# Mutating a nanobody against UPF0235 protein OMAG_001070

The target is UPF0235 protein OMAG_001070 from Candidatus Omnitrophota.

Target sequence: MRIEIKVIPKSSRVLVSEENGILKVYVRDAPDKGKANKSVIELIAEKYNVSKNKVKIIRGETSRNKILEIEL

Starting nanobody, numbered sequentially along the chain: QVQLQESGGGLVAAGGSLRLSCAASGNTFNINPMGWYRQAPGKERELVASIRRSGITAYADSVKGRFTISRDNAKNTVYLAMASLKPEDTAVYYCAASFAVFLGDDELEPSDVNYWGQGTQVTVSS

Predicted starting complex, target first:
Amino acid sequence: MRIEIKVIPKSSRVLVSEENGILKVYVRDAPDKGKANKSVIELIAEKYNVSKNKVKIIRGETSRNKILEIEL
Amino acid sequence: QVQLQESGGGLVAAGGSLRLSCAASGNTFNINPMGWYRQAPGKERELVASIRRSGITAYADSVKGRFTISRDNAKNTVYLAMASLKPEDTAVYYCAASFAVFLGDDELEPSDVNYWGQGTQVTVSS
């Protein structure tokens, strides 16, 4: 399954939510660092109740707009 | 759509116990944290307790050690066991459910809540 997300970096909160049909992923870290992408993977894995290794960033690894593959 | 139905409220003497239940029905697949808020007259609605799908809990300081939140993920039902009740616990208690997913210590806020129950009155007499 593929999903599109928008990353909101430097957030005071760490969460994922759906706003106006868009999945927004809030992280504390600055963009383009491995920590931000790690938080994205953890949040999405928790959202879909899968292990982290079932979630991969397949497009936009350094972009706020990402495409993820989720193995359900 | 998700519907939340609370039960278990009522009148109880100080020092007594109550157990609230809230069942979620409808399209519940994406629900993650569930919880209880309360609102006393003239006060803002405040978080009492929340529980994530993973089982991680959070409590307001005023209820720690007295209240226990639990959930049955298969039934999409959250429970609040309330013990050692005080008159200050008198409020309308609202079930809350959210699609938001948290890591770490961030707390569920009213703006994160997607569905509210109708509320159940808890009255603790002195």
């Amino acid at each position: 399954m593929r999903i599109e997300i928008k990353v909101i970096p430097k957030s005071s909160r760490v969460l994922v939510s759906e706003e106006n049909g868009i999945l927004k992923v809030y992280v504390r870290d600055a963009p383009d660092k491995g920590k931000a992408n790690k938080s994205v993977i953890e949040l999405i894995a928790e959202k879909y109740n899968v292990s982290k290794n079932k979630v991969k960033i397949i497009r936009g690894e350094t972009s706020r707009n990402k495409i993820l593959e989720i193995e359900l | 759509q998700v519907q939340l139905q609370e039960s278990g409220g009522g009148l109880v003497a100080a020092g007594g116990s109550l157990r609230l239940s809230c069942a979620a029905s409808g399209n519940t697949f994406n629900i993650n944290p569930m919880g209880w808020y309360r609102q006393a007259p003239g006060k803002e609605r405040e978080l009492v307790a929340s529980i994530r799908r993973s089982g991680i809990t959070a409590y307001a300081d005023s209820v720690k050690g007295r209240f226990t939140i639990s959930r049955d993920n298969a039934k999409n039902t959250v429970y609040l066991a309330m013990a050692s009740l005080k008159p200050e616990d008198t409020a309308v208690y609202y079930c809350a459910a959210s699609f938001a997913v948290f890591l770490g210590d961030d707390e569920l806020e009213p703006s994160d809540v997607n569905y509210w129950g109708q509320g159940t009155q808890v009255t603790v007499s002195s």

Every structure and binding outcome here is a computational prediction, and none has been measured in the lab.

## Trial 1: Asn32Phe, Leu103Ala, Asp106Glu

The binder's Asn32, in CDR1, grazes target Glu46. In CDR3, Leu103 rests against target Val14, Glu42 and Leu43, while Asp106 forms a salt bridge with target Arg28, touches Arg13 and hydrogen-bonds to the Val14 backbone.

Changing all three is predicted to impair binding, so the starting design remains the baseline. The variant has no reliable pose to explain why.

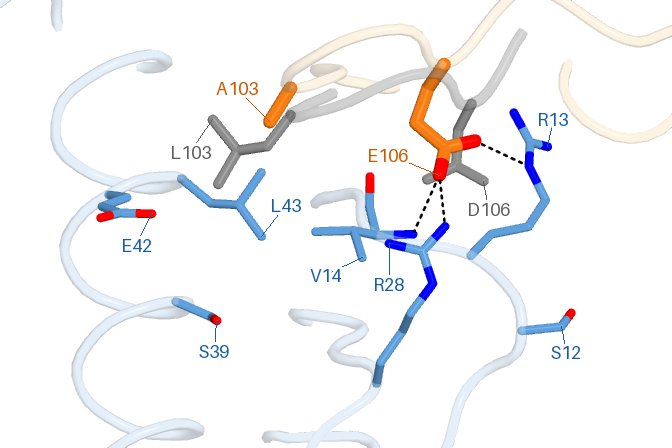
Asp106Glu and Leu103Ala near target Arg13, Val14, Arg28 and Leu43, with old side chains gray, new ones orange and target residues blue. Dashes in these pictures mark polar contacts in a single prediction; only those that persist from model to model count as bonds in the text.

## Trial 2: Asn32His, Asp106Glu, Glu109Leu

Asn32 and Asp106 change again, joined by CDR3's Glu109, which forms a salt bridge with target Arg13.

This combination is expected to enhance affinity and becomes the baseline. His32 meets target Lys47 and hydrogen-bonds to its backbone. Leu109 touches Arg13 without a salt bridge, but the longer Glu106 now pairs with both Arg13 and Arg28, which may compensate.

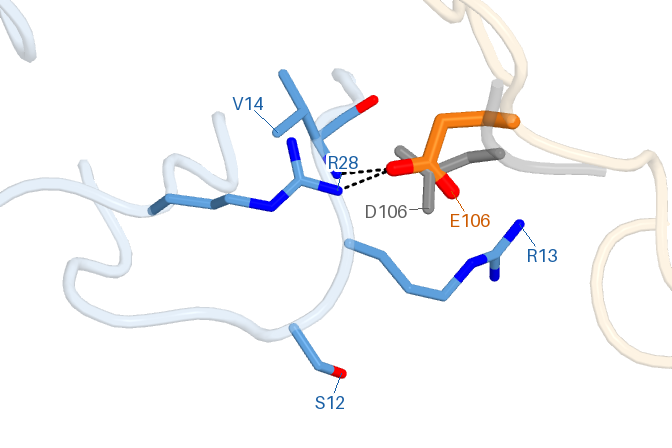
Asp106Glu beside target Arg13, Val14 and Arg28.

## Trial 3: Ala100Lys

Ala100, in CDR3, only brushes Leu15 and Val16 on a target strand.

Lysine here outperforms alanine in silico and is carried forward. It lies against target Leu15 and Ser17. Its long hydrocarbon stem probably covers enough of the strand to outweigh the cost of putting a positive charge near target Arg13.

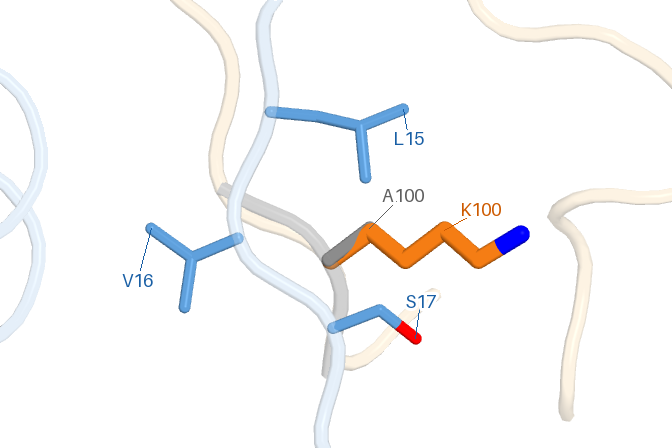
Ala100Lys beside target Leu15, Val16 and Ser17.

## Trial 4: Phe102Ser, Glu106Asp, Asp112Gly

In CDR3, Phe102 covers target Leu15, Glu106 pairs with target Arg13 and Arg28, and Asp112 makes another salt bridge to Arg13.

The variant is expected to be a much weaker binder and is dropped. No dependable pose emerges, though losing a hydrophobic contact and a salt bridge together is a plausible cause.

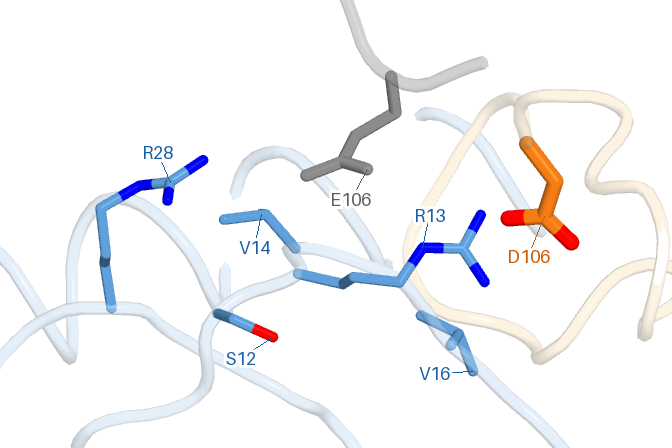
Glu106Asp overlaid on the baseline pose, near target Arg13, Val14 and Arg28.

## Trial 5: Phe102Leu, Glu106Arg, Asp112Tyr

These mutations alter the same binder residues: the ring on target Leu15 and the two acids around target Arg13.

Predicted affinity falls sharply, and the baseline stands. The complex cannot be modelled with confidence. Removing both acids and aiming an arginine at the target's arginines probably turns attraction into repulsion.

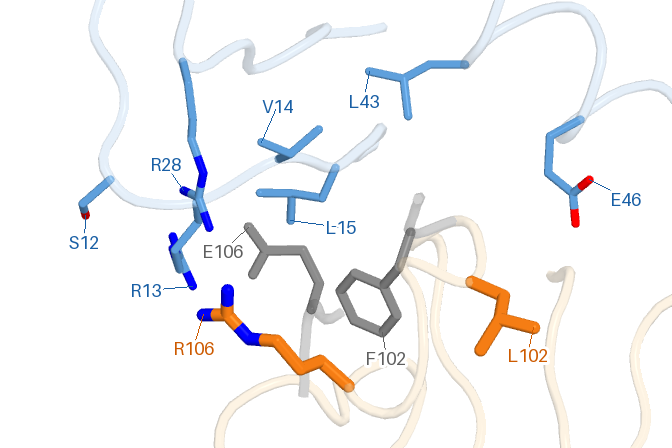
Glu106Arg and Phe102Leu near target Arg13, Leu15 and Arg28.

## Trial 6: Leu103Arg

In the baseline, the binder's Leu103 leans on target Glu42 and Leu43.

Arginine is predicted to be harmful and is not kept. It retains both contacts and even adds a salt bridge to Glu42, but binder Glu106 loses its packing against target Val14. The long side chain may nudge the loop out of place.

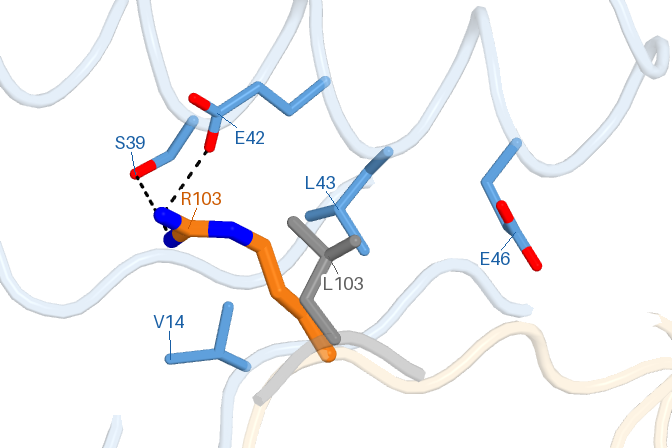
Leu103Arg beside target Val14, Glu42 and Leu43.

## Trial 7: Phe102Ser, Glu106Asp, Asp112Ala

This trial repeats trial 4 with alanine replacing binder Asp112, again changing the residues that meet target Leu15, Arg13 and Arg28.

It underperforms badly in silico and is discarded, with no trustworthy pose. Like glycine, alanine cannot pair with Arg13, and serine presumably still leaves Leu15 uncovered.

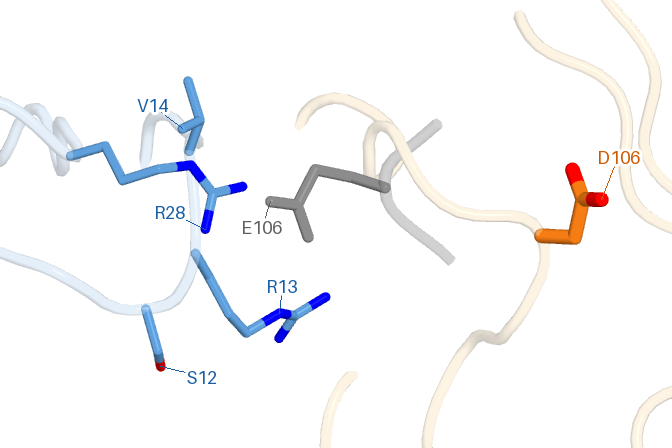
Glu106Asp overlaid on the baseline pose, beside target Arg13 and Arg28.

## Trial 8: His32Leu, Leu103Ile

The binder's His32 sits against target Lys47, and its Leu103 against target Glu42 and Leu43.

The pair is expected to reduce affinity greatly, leaving the baseline unchanged. Leucine lacks histidine's polar ring, and isoleucine branches closer to the backbone, but without a credible pose neither can be singled out.

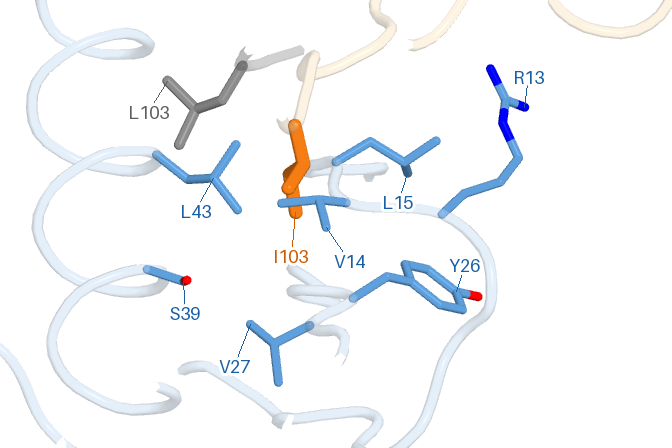
Leu103Ile overlaid on the baseline pose, near target Val14, Leu15 and Leu43.

## Trial 9: Arg52Thr, Ser54Arg

Both positions lie in CDR2. Arg52 has no lasting contact with the target, and Ser54 just reaches Glu46 on a target helix.

Together the mutations are predicted to improve binding, and both join the baseline. Thr52 makes no steady contact, while Arg54 lies along Glu46 and forms a salt bridge with it. The positive charge seems to have moved to where it can find a partner.

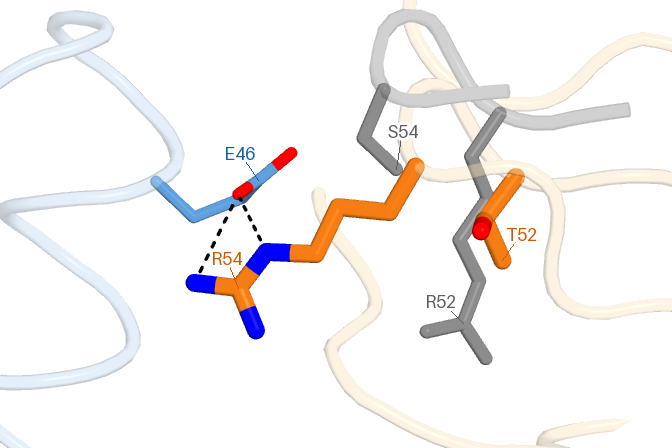
Ser54Arg and Arg52Thr near target Glu46.

## Trial 10: Arg54Thr, Phe102Tyr, Leu109Tyr

Binder Arg54 pairs with target Glu46, Phe102 covers target Leu15, and Leu109 touches target Arg13.

The result is expected to be a far weaker binder and is set aside. Both tyrosines keep their predecessors' partners, but Thr54 hardly reaches Glu46, and binder Leu103 also loses touch with that residue. The weakened hold on the helix is a likely contributor.

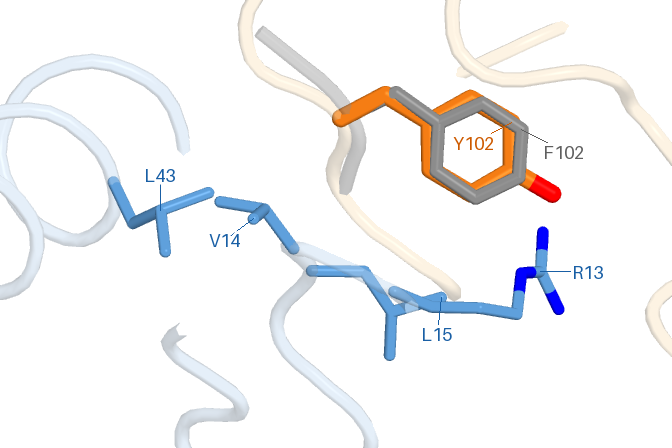
Phe102Tyr near target Arg13, Val14, Leu15 and Leu43.

## Trial 11: Phe102Gly, Leu103Tyr

These CDR3 neighbors touch different surfaces: Phe102 meets target Leu15, and Leu103 meets target Glu42, Leu43 and Glu46.

The mutations are predicted to be very harmful and are not retained. The pose is uncertain, but glycine offers Leu15 no side chain, and tyrosine may crowd the helix.

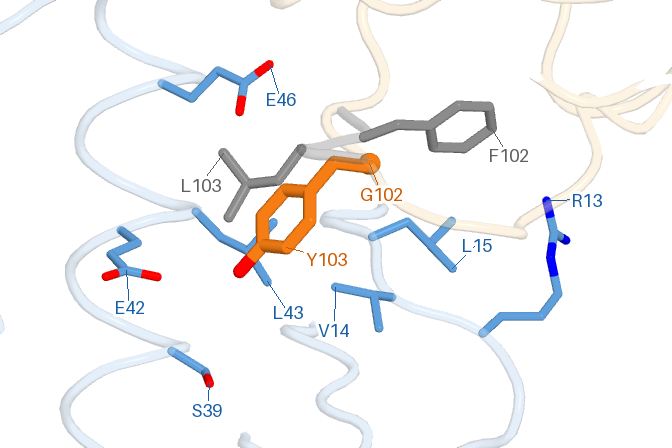
Leu103Tyr and Phe102Gly near target Leu15, Glu42, Leu43 and Glu46.

## Trial 12: Ile56Arg, Phe102Leu, Leu103Ala

Ile56, in CDR2, has no stable target contact. Binder Phe102 and Leu103 still lie against the target's strand and helix, respectively.

This variant outperforms the baseline in silico and replaces it. Arg56 takes over the salt bridge to target Glu46, while Arg54 gains a hydrogen bond to the target's Val50 backbone. Leu102 keeps contact with target Leu15, although Lys100 loses it. Ala103 gives up the helix and forms a backbone-to-backbone hydrogen bond with target Val14, perhaps because smaller side chains let the loop settle closer.

Phe102Leu and Leu103Ala each appeared in an earlier rejected variant, so a group's outcome need not describe its members.

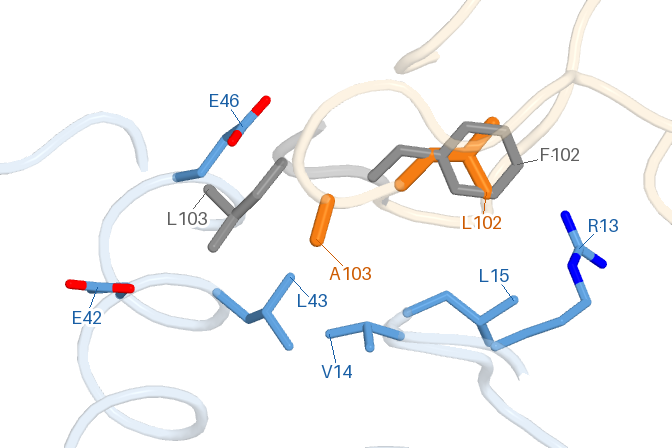
Phe102Leu and Leu103Ala beside target Val14, Leu15 and Leu43.

## Trial 13: Ala103Gly, Gly104Ser, Glu107Arg

In CDR3, Ala103 touches target Val14 and bonds to its backbone, Gly104 has no steady partner, and Glu107 hydrogen-bonds to target Arg13 through its own backbone.

The trio is predicted to be helpful and becomes the baseline. Both hydrogen bonds survive, as neither needs the binder's side chain, and Ser104 has no steady partner either. Binder Arg54 gains a hydrogen bond to target Asn49, and Lys100 returns to target Leu15, suggesting a subtle resettling of the interface.

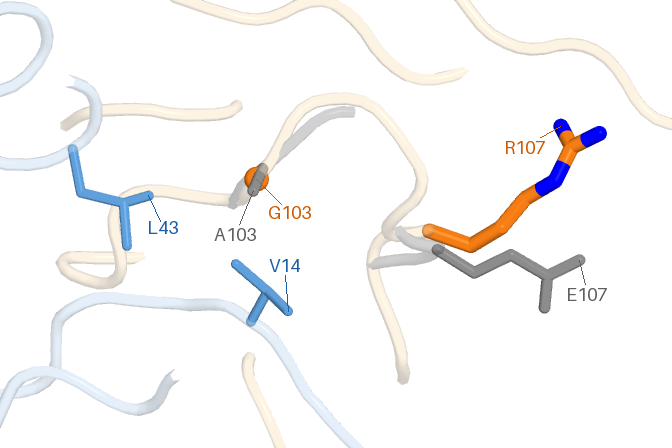
Ala103Gly and Glu107Arg, shown with target Val14 and Leu43.

## Trial 14: Leu102Gly

The binder's Leu102 rests on target Leu15.

Removing this one side chain is predicted to impair binding severely, so leucine stays. No convincing pose remains. The hydrophobic contact probably anchors CDR3, and a second consecutive glycine may also make the loop too flexible.

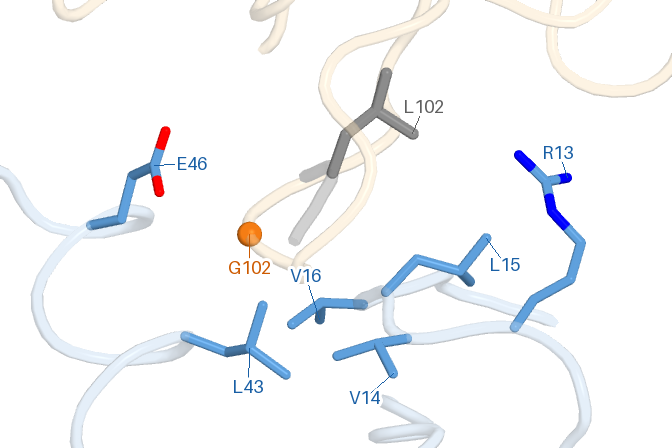
Leu102Gly overlaid on the baseline pose, near target Val14, Leu15 and Val16.

## Trial 15: Arg53Tyr, Arg54Tyr, Phe99Leu

Binder Arg53 has no regular target contact, and CDR3's Phe99 skims target Val16. Arg54 lies on target Glu46 and hydrogen-bonds to Asn49 and the backbones of Ala45 and Val50.

These mutations are expected to reduce affinity and are dropped. Tyr53 and Leu99 make no steady contacts. Tyr54 touches Glu46 and Asn49 but makes none of arginine's hydrogen bonds, and Arg56 loses its salt bridge. A ring appears to be a poor substitute for arginine's several hydrogen-bond donors.

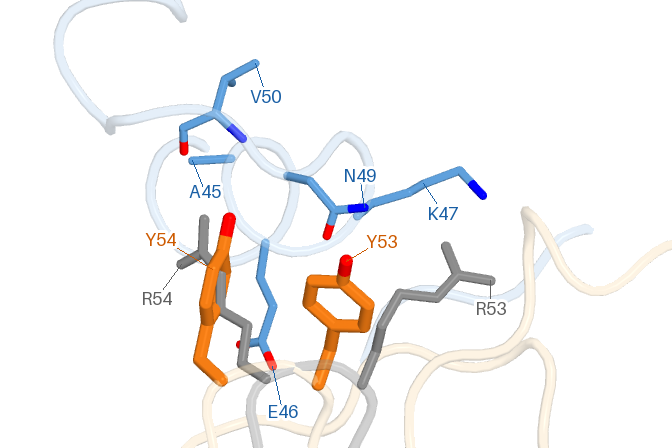
Arg54Tyr and Arg53Tyr near target Ala45, Glu46, Asn49 and Val50.

## Trial 16: Thr52Asp, Leu102Phe

Binder Thr52 now lightly touches target Glu46, while Leu102 covers target Leu15.

The variant underperforms by a wide margin in silico, and the baseline holds. Phe102 still meets Leu15, but Asp52 puts a negative charge beside Glu46, and binder Arg54 loses all its hydrogen bonds to the target. Repulsion may be displacing CDR2.

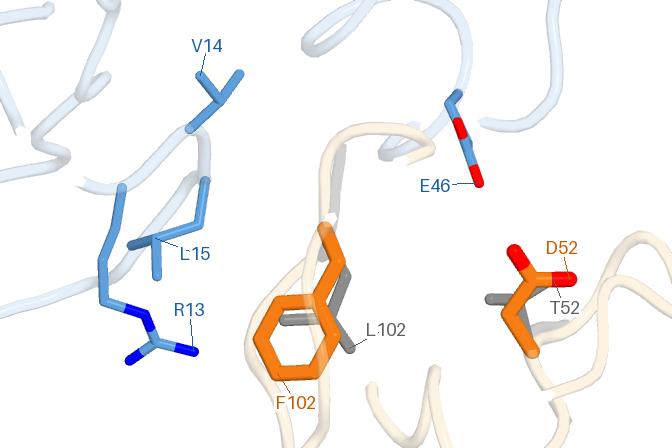
Leu102Phe and Thr52Asp near target Leu15 and Glu46.

## Trial 17: Thr52Arg, Arg54Ser, Gly103Leu

Three binder positions revert to their starting residues: Thr52 beside target Glu46, Arg54 with its hydrogen-bond network, and Gly103, bonded to the target's Val14 backbone.

The reversions are predicted to be strongly harmful and are rejected. Arg52 only grazes Glu46, Ser54 hydrogen-bonds to Glu46 in place of the network, and Arg56 loses its salt bridge. Leu103 regains its original packing but lacks the backbone bond. Those lost polar contacts likely outweigh the packing.

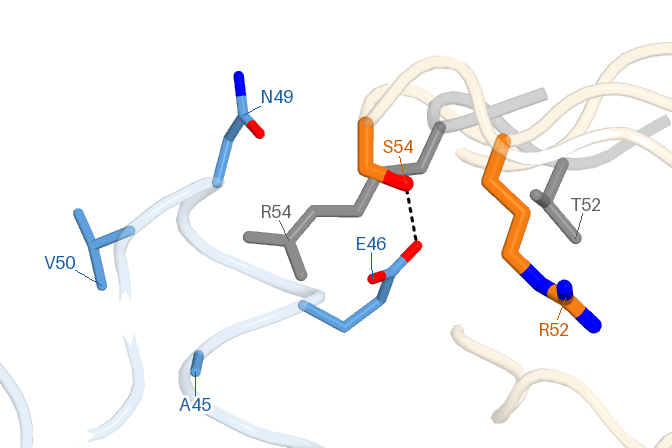
Arg54Ser and Thr52Arg near target Ala45, Glu46, Asn49 and Val50.

## Trial 18: Arg54Lys, Leu109Asn

Binder Arg54 hydrogen-bonds to target Ala45, Asn49 and Val50, and Leu109 lies against target Arg13.

This design is expected to be a much weaker binder and is not adopted. Its pose is unresolved. Lysine keeps the charge but lacks arginine's broad, forked tip, while asparagine offers less hydrophobic surface than leucine, so either could be responsible.

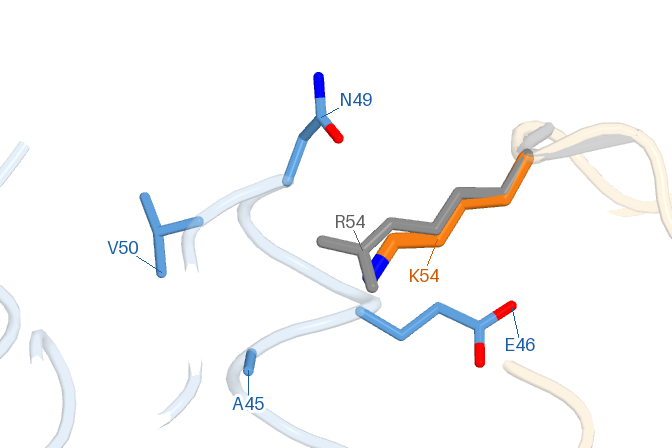
Arg54Lys overlaid on the baseline pose, near target Ala45, Glu46, Asn49 and Val50.

## The final design

The best design is the one from trial 13, which also carries the changes from trials 2, 3, 9 and 12. It far outperforms the starting nanobody in silico, and its interface is predicted with confidence.

Final sequence: QVQLQESGGGLVAAGGSLRLSCAASGNTFNIHPMGWYRQAPGKERELVASITRRGRTAYADSVKGRFTISRDNAKNTVYLAMASLKPEDTAVYYCAASFKVLGSDERLLPSDVNYWGQGTQVTVSS

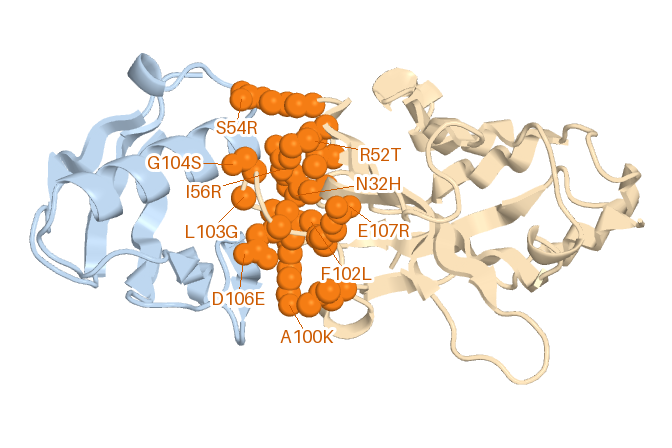
The final complex, with the target pale blue, the binder pale orange and side chains that differ from the start as orange spheres.

## What this target wants from a binder

Along the target's Val14 to Ser17 stretch, the predictions favor backbone pairing and hydrophobic cover. Binder Val101, never mutated here, bonds to the Val16 backbone, and a small residue at 103 bonds to that of Val14. Target Leu15 wants leucine or phenylalanine at binder position 102, supported by Lys100.

Around target Arg13, the favored arrangement is two acids, Glu106 and Asp112, with Leu109 alongside. At the target's helix, it is Arg54 for hydrogen bonds, Arg56 for a salt bridge to Glu46, and His32 against Lys47. Most of these preferences come from grouped mutations, so their individual contributions are uncertain.

The clearest changes to avoid are glycine at binder position 102 and arginine at 103, each predicted to impair binding on its own. With less certainty, the predictions also disfavor replacing Arg54, placing an acid beside target Glu46, or stripping away the acids that meet target Arg13.